# Fitting a nanobody to a ribbon-helix-helix protein

A surface that mixes positive, negative and oily side chains poses an awkward problem: a binder must cover the oily ones without stranding a charge away from water. Our target, a ribbon-helix-helix domain-containing protein from Alphaproteobacteria, offers such a mixture. Every structure and binding effect described here is computed, and none is measured.

The target: MSQTESSTGTSANPKARATMIKGALQKRSMRIAGHRTSLALEIEFWEALEKVARARGLSLPQMIASIDEGRAKDGPDASLASAVRVYVLKHRQ

The starting nanobody: QVQLQESGGGLVQAGGSLRLSCAASGSVSGILVMDWDRQAPGKQRELVATINSAGGTYYADSVKGRFTISRDNAKNTVYLQMNSLKPEDTAVYYCNAIRELSGGRVRRYWGQGTQVTVSS

The two are predicted to dock like this:
């Protein structure tokens, strides 16, 4: 359990009590390549993506923009969320 | 536009060393990150090492302690010093850079690759 051994989720927060299912979706909105984008990923994927971005010295929006740019080359209809999950799976530490 | 040219690949015996170079030219202002990736036959491309504009570095676990990425800003060149090479390091090594564009956009640029072959 990443982060939970150190500090994450230690309080009796009602939100933590309401969902104890691993992989809970978290929606975030951010500006990607000049436009506002909403992206929902499982919390474990957000955490892994943040680690990858930090290791490469990119902000989270820059990391996602880089993934999105490569997705366009991989073909039409690929969702950004799917592309990000696949990226994380291939590049996580 | 950014052009990346790799050099320094070749054939080396296990335990040997090589130094790869990647010279960046063109619109090099705004480069945030330069990476070395590698791809062995039949395998997916993987990140090997990264260096950001502040000089921070990152290494894949498989190369930590053996490989060192560095940069010469005056020459717009990054290097990958590869020591204690193993047959498993055999791959085409690709330099790539992420450049910030206007409007918060980014673009990744790739070199053509340089072959590294480590014989047992």
């Amino acid at each position: 359990m990443s982060q939970t051994e150190s500090s994450t989720g230690t309080s009796a927060n009602p939100k933590a009590r309401a969902t104890m299912i691993k992989g809970a979706l978290q929606k975030r909105s951010m500006r990607i390549a000049g436009h506002r984008t909403s992206l929902a990923l499982e919390i474990e994927f957000w955490e892994a993506l943040e680690k990858v971005a930090r290791a490469r010295g990119l902000s989270l929006p820059q990391m996602i923009a880089s993934i999105d740019e490569g997705r366009a080359k991989d073909g039409p209809d690929a969702s950004l969320a799917s592309a990000v999950r696949v990226y994380v799976l291939k590049h996580r530490q | 536009q950014v052009q990346l040219q790799e050099s320094g690949g070749g054939l080396v015996q296990a335990g040997g060393s090589l130094r790869l170079s990647c010279a960046a030219s063109g619109s090099v202002s705004g480069i945030l990150v330069m990476d070395w990736d590698r791809q062995a036959p039949g395998k997916q491309r993987e990140l090997v090492a990264t260096i950001n504009s502040a000089g921070g570095t990152y290494y894949a676990d498989s190369v930590k302690g053996r490989f060192t990425i560095s940069r010469d800003n005056a020459k717009n060149t990054v290097y990958l010093q590869m020591n204690s090479l193993k047959p498993e390091d055999t791959a085409v090594y690709y330099c790539n850079a992420i450049r910030e564009l206007s409007g918060g956009r980014v673009r990744r640029y790739w070199g053509q690759g340089t072959q590294v072959t480590v014989s047992s």

Residues are numbered sequentially along each chain, with no antibody scheme. Each variant is made from, and compared with, the parent sequence, meaning the best design so far.

## 1. What do changes in two loops do?

The first variant combines Leu32→His in the nanobody's CDR1 with Glu100→Lys in CDR3. The starting design has no reliable placement on the target, so neither residue has known partners. The pair is disfavored by the calculation. Placement stays uncertain, and the two effects cannot be separated.

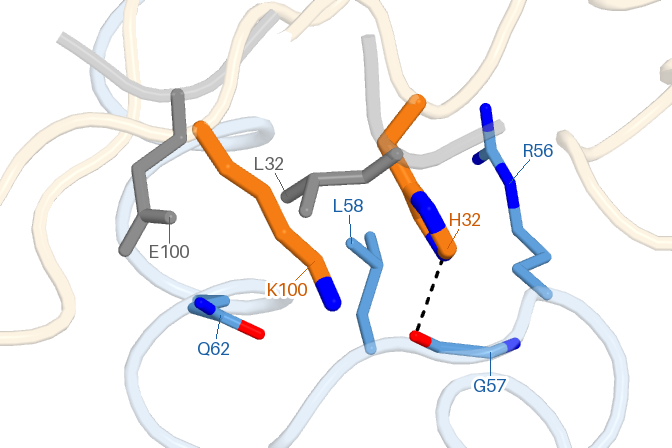
Leu32→His and Glu100→Lys with target Arg56, Gly57, Leu58 and Gln62, showing old side chains in gray, new in orange and target residues in blue. Only one of the repeated predictions is pictured each time, with dashes for its possible hydrogen bonds; the discussion ignores those that don't recur across predictions.

## 2. How does a ring compare with glycine?

Gly104→Tyr changes a CDR3 residue with no established contacts. The calculation disfavors it, and no dependable complex emerges. Glycine permits backbone turns that tyrosine resists, which may matter here.

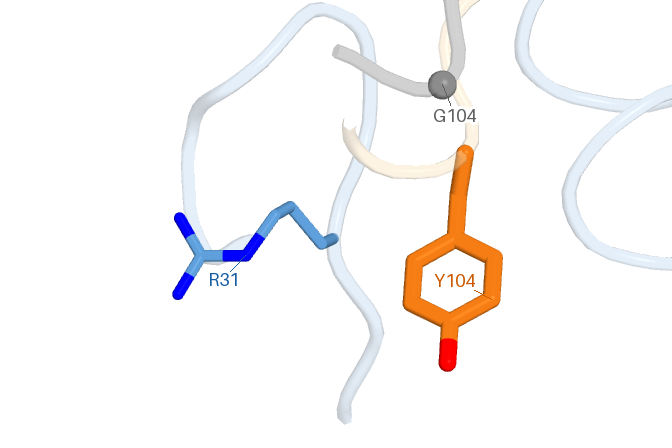
Gly104→Tyr with target Arg31.

## 3. What happens when an amide becomes an acid?

Asn52→Asp adds a negative charge to CDR2, at a position whose partners are unknown. This variant is disfavored too. Its binding mode is unresolved, so contacts offer no explanation.

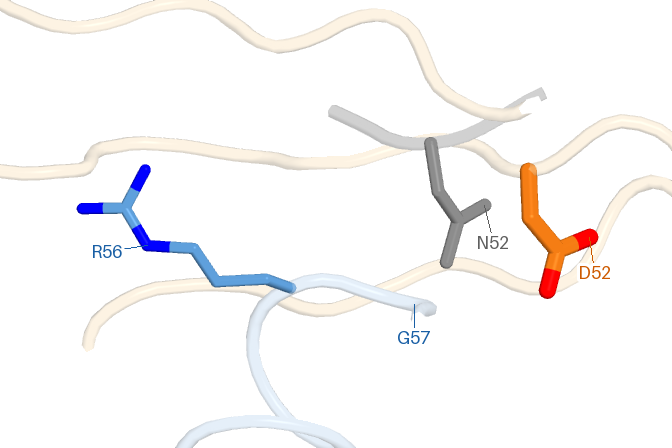
Asn52→Asp with target Arg56 and Gly57.

## 4. What if one side chain grows and another shrinks?

Val33→Ile enlarges a CDR1 residue, while Tyr58→Asn removes a CDR2 ring. Neither original can be placed against the target. Together they are disfavored by the calculation, with no trustworthy structure to show which is responsible.

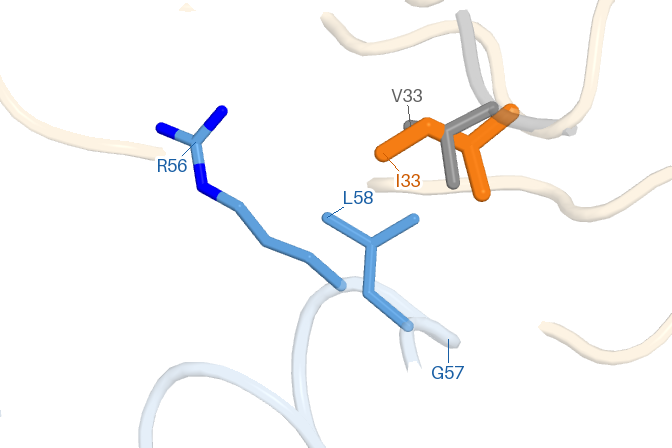
Val33→Ile with target Arg56, Gly57 and Leu58.

## 5. Does the charge at position 100 matter?

Glu100→Ala trims a CDR3 acid, still without known partners, to a methyl group. The calculation is essentially indifferent, and the parent sequence stays. With the complex undefined, there is no sign that this charge matters.

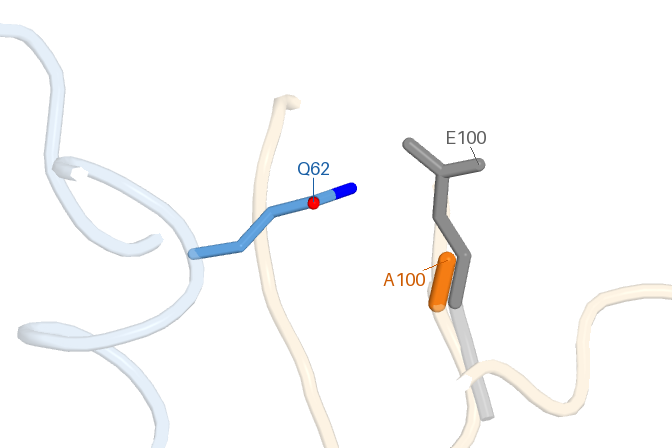
Glu100→Ala with target Gln62.

## 6. How does asparagine compare with arginine?

Arg108→Asn neutralizes a CDR3 residue that has no assignable contacts. The predicted result is about level, so the mutation is not kept. Asn108 does hydrogen-bond to target Glu69 and the backbone of target Ser66, but plausible contacts alone do not guarantee a gain.

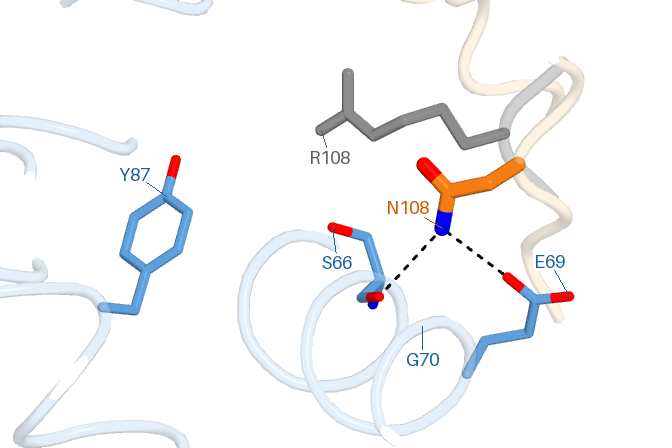
Arg108→Asn with target Ser66, Glu69, Gly70 and Tyr87.

## 7. What about the arginine next door?

Arg107→Tyr exchanges another CDR3 charge, its partners also undetermined, for an aromatic ring. The calculation disfavors the exchange. The nanobody again has no clear position, leaving the cause open.

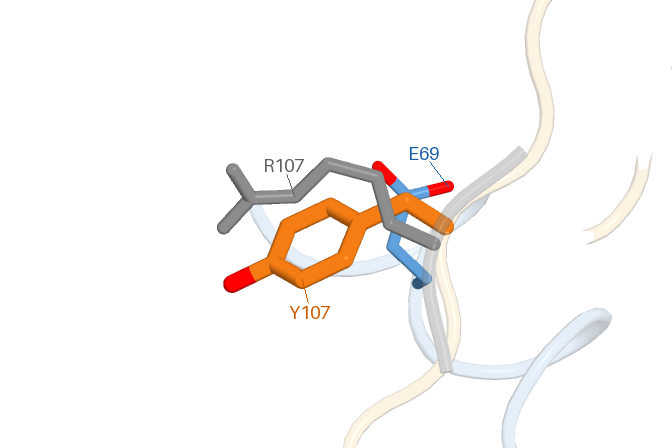
Arg107→Tyr with target Glu69.

## 8. What does altering backbone flexibility do?

Leu32→Pro constrains CDR1 and Tyr58→Gly loosens CDR2, at positions without defined contacts. The combination is disfavored. Altered loop shapes could be responsible, but the modelled complex is too uncertain to say.

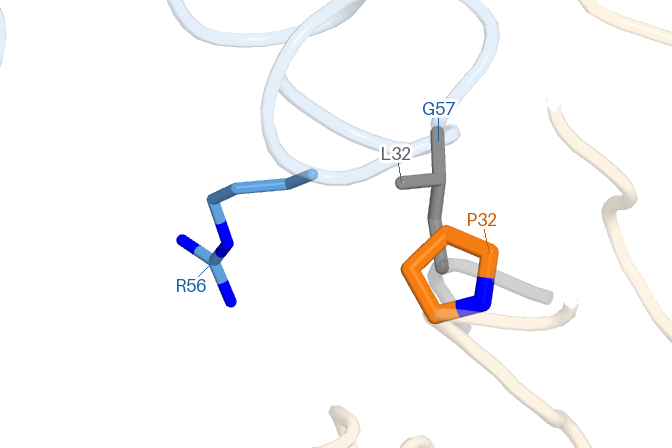
Leu32→Pro with target Arg56 and Gly57, the old binder laid onto the new pose.

## 9. What follows from two smaller side chains?

Val33→Ala and Asp35→Ser both shorten CDR1 residues with no established partners, and the second removes a charge. This pair is strongly favored by the calculation and becomes the parent sequence.

The nanobody now has a credible placement. Its Ala33 grazes target Arg56 and Gly57, and its Ser35 lightly touches that same arginine. Such faint contacts suggest that the gain comes from making room, though this variant cannot divide the credit.

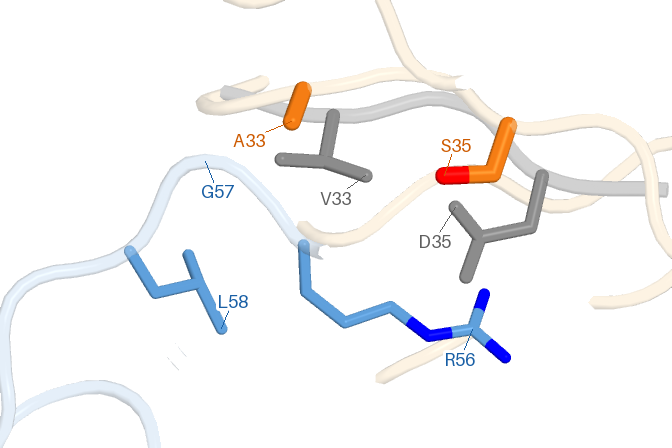
Val33→Ala and Asp35→Ser with target Arg56, Gly57 and Leu58.

## 10. How do aspartate at 35 and histidine at 108 combine?

Ser35→Asp restores the nanobody's original acid, alongside Arg108→His. In the parent sequence, Ser35 brushes target Arg56, and Arg108 holds a like charge close to it. The calculation strongly disfavors this variant, and the defined placement disappears. An acid near arginine sounds attractive, so simple charge pairing does not explain the result.

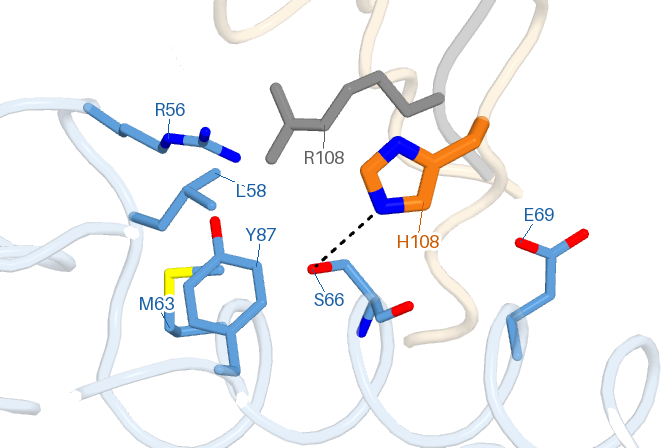
Arg108→His with target Arg56, Leu58, Met63, Ser66, Glu69 and Tyr87.

## 11. What does histidine at 108 do alone?

Arg108→His now comes by itself, replacing the positive side chain near target Arg56. It is favored by the calculation and carried forward.

His108 only skims target Ser66. Meanwhile, target Arg56 gains a hydrogen bond from nanobody Ser35 and packing from Ile98, while losing its bond to Asn96. Histidine is usually neutral, so relief of repulsion is the likely benefit, although neutral asparagine did not help the poorly placed starting design.

The comparison also pins the previous variant's loss on Asp35. Perhaps an acid there is too costly to shield from water.

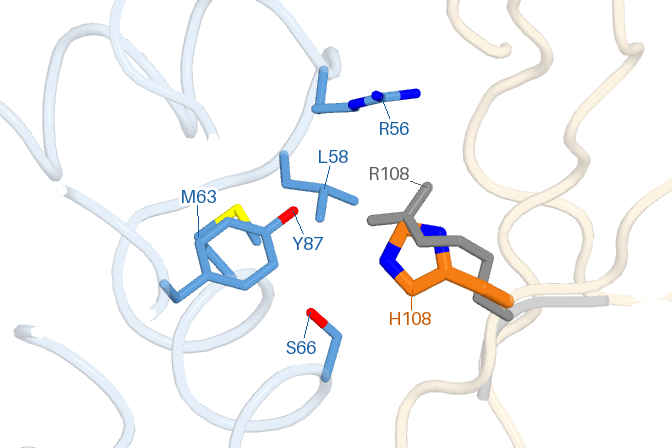
Arg108→His with target Arg56, Leu58, Met63, Ser66 and Tyr87.

## 12. How does lysine behave at that position?

His108→Lys replaces the nanobody's light touch on target Ser66 with a flexible, positive side chain. The calculation disfavors it by a wide margin. A like charge again sits near target Arg56, which loses its contacts with nanobody Ser35 and Ile98. Both arginine and lysine thus point to repulsion.

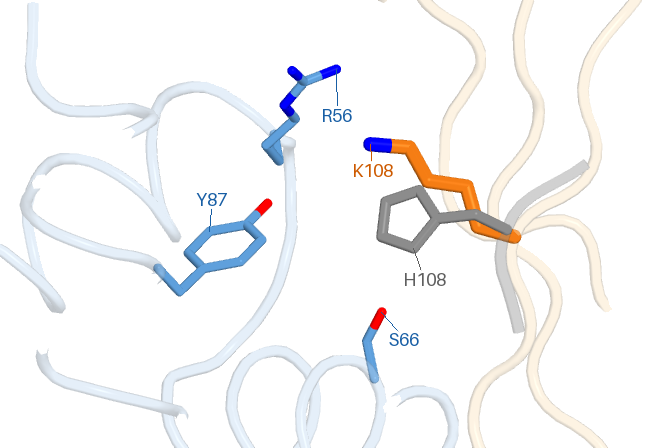
His108→Lys with target Arg56, Ser66 and Tyr87.

## 13. Branched chain or aromatic ring at 98?

Ile98→Tyr changes a CDR3 residue resting against target Arg56 and Leu58. Tyrosine is favored and joins the parent sequence.

It keeps both contacts, reaches target Met63 and Ser66, and hydrogen-bonds to target Tyr87. Nanobody Ala33 and Asn52 now press against target Gly57, and Asn96 replaces Ser35 as a hydrogen-bond partner of target Arg56. A broad ring with a polar tip probably suits this partly oily, partly polar patch.

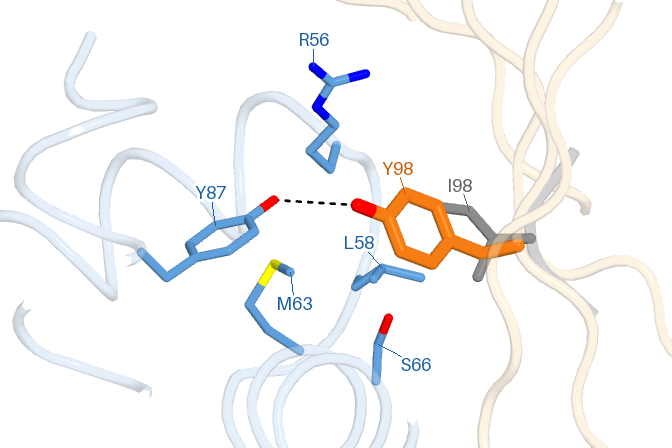
Ile98→Tyr with target Arg56, Leu58, Met63, Ser66 and Tyr87.

## 14. What is a salt bridge worth?

Arg105→Asn removes a CDR3 salt bridge to target Glu69. The calculation registers little difference, and arginine stays. Asn105 hydrogen-bonds to the same glutamate and nanobody Arg107 packs against it, possibly compensating. A backbone hydrogen bond between nanobody Gly103 and target Gly34 is lost.

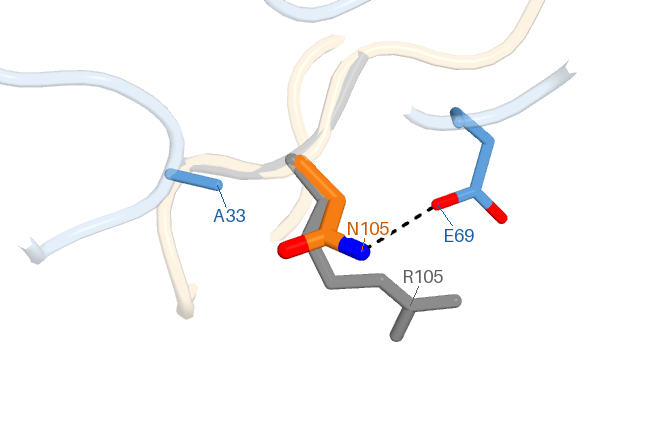
Arg105→Asn with target Ala33 and Glu69.

## 15. What does a ring do at 105?

Arg105→His alters the same salt bridge to target Glu69. This is another computed tie, and it is not adopted. His105 lies against target Ala33 and Glu69 and hydrogen-bonds to the latter, while nanobody Arg107 again gains packing there. Position 105 seems not to need a charge.

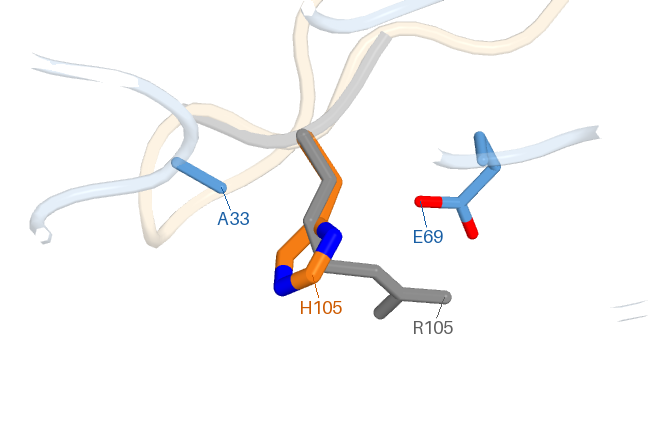
Arg105→His with target Ala33 and Glu69.

## 16. What if 98 and 105 change together?

Tyr98→His shrinks the nanobody ring that spans target Arg56, Leu58, Met63 and Ser66 and bonds to Tyr87. Arg105→Ile replaces the salt-bridge partner of target Glu69. The pair is neither favored nor disfavored by the calculation, so the parent sequence stands.

His98 packs against target Leu58 and hydrogen-bonds to Ser66, while Ile105 leans on target Glu69. The bond to target Tyr87 looks dispensable, although the two mutations could offset each other.

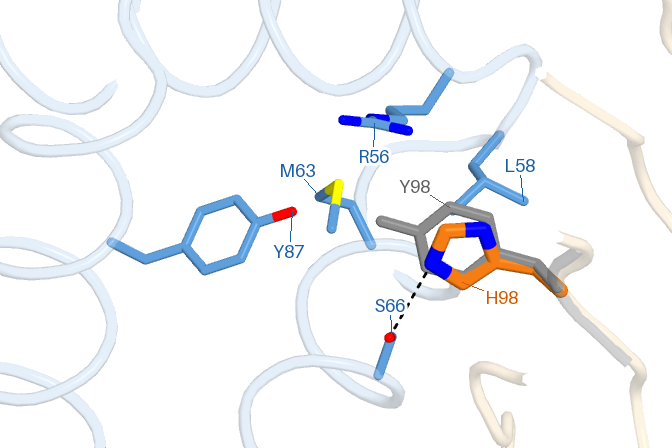
Tyr98→His with target Arg56, Leu58, Met63, Ser66 and Tyr87.

## What the target wants

The best design is variant 13, carrying Val33→Ala, Asp35→Ser, Ile98→Tyr and Arg108→His. The calculation strongly favors it over the start and models its interface with confidence.

Its sequence: QVQLQESGGGLVQAGGSLRLSCAASGSVSGILAMSWDRQAPGKQRELVATINSAGGTYYADSVKGRFTISRDNAKNTVYLQMNSLKPEDTAVYYCNAYRELSGGRVRHYWGQGTQVTVSS

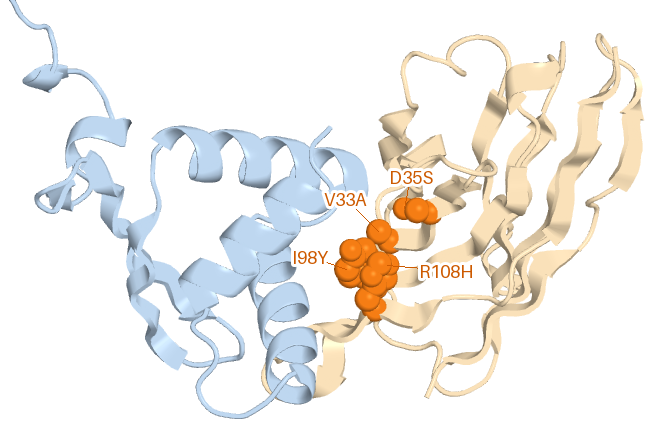
The whole final complex, with the target pale blue, the nanobody pale orange and side chains that differ from the start as orange spheres.

The predicted interface centers on target Arg56. Nanobody framework residue Asp37 forms a salt bridge to it, Asn96 adds a hydrogen bond, and Leu47, Thr50 and Tyr98 pack around it. Nearby, nanobody Leu32 covers target Leu58 and Gln62, while nanobody Tyr58 meets target Ala55 and Gln93. In CDR3, Val106 rests on target Gln62, Ala65 and Ser66, and Arg105 and Arg107 both pair with target Glu69.

On the nanobody, the predictions favor small, neutral residues at 33 and 35, tyrosine over isoleucine at 98, and histidine over a firm positive charge at 108. Position 105 appears tolerant of varied side chains. They argue against losing Gly104, Asn52 or Arg107, though that evidence comes from one substitution each in uncertain complexes. Above all, they advise avoiding aspartate at 35 and arginine or lysine at 108, the positions flanking the target's Arg56.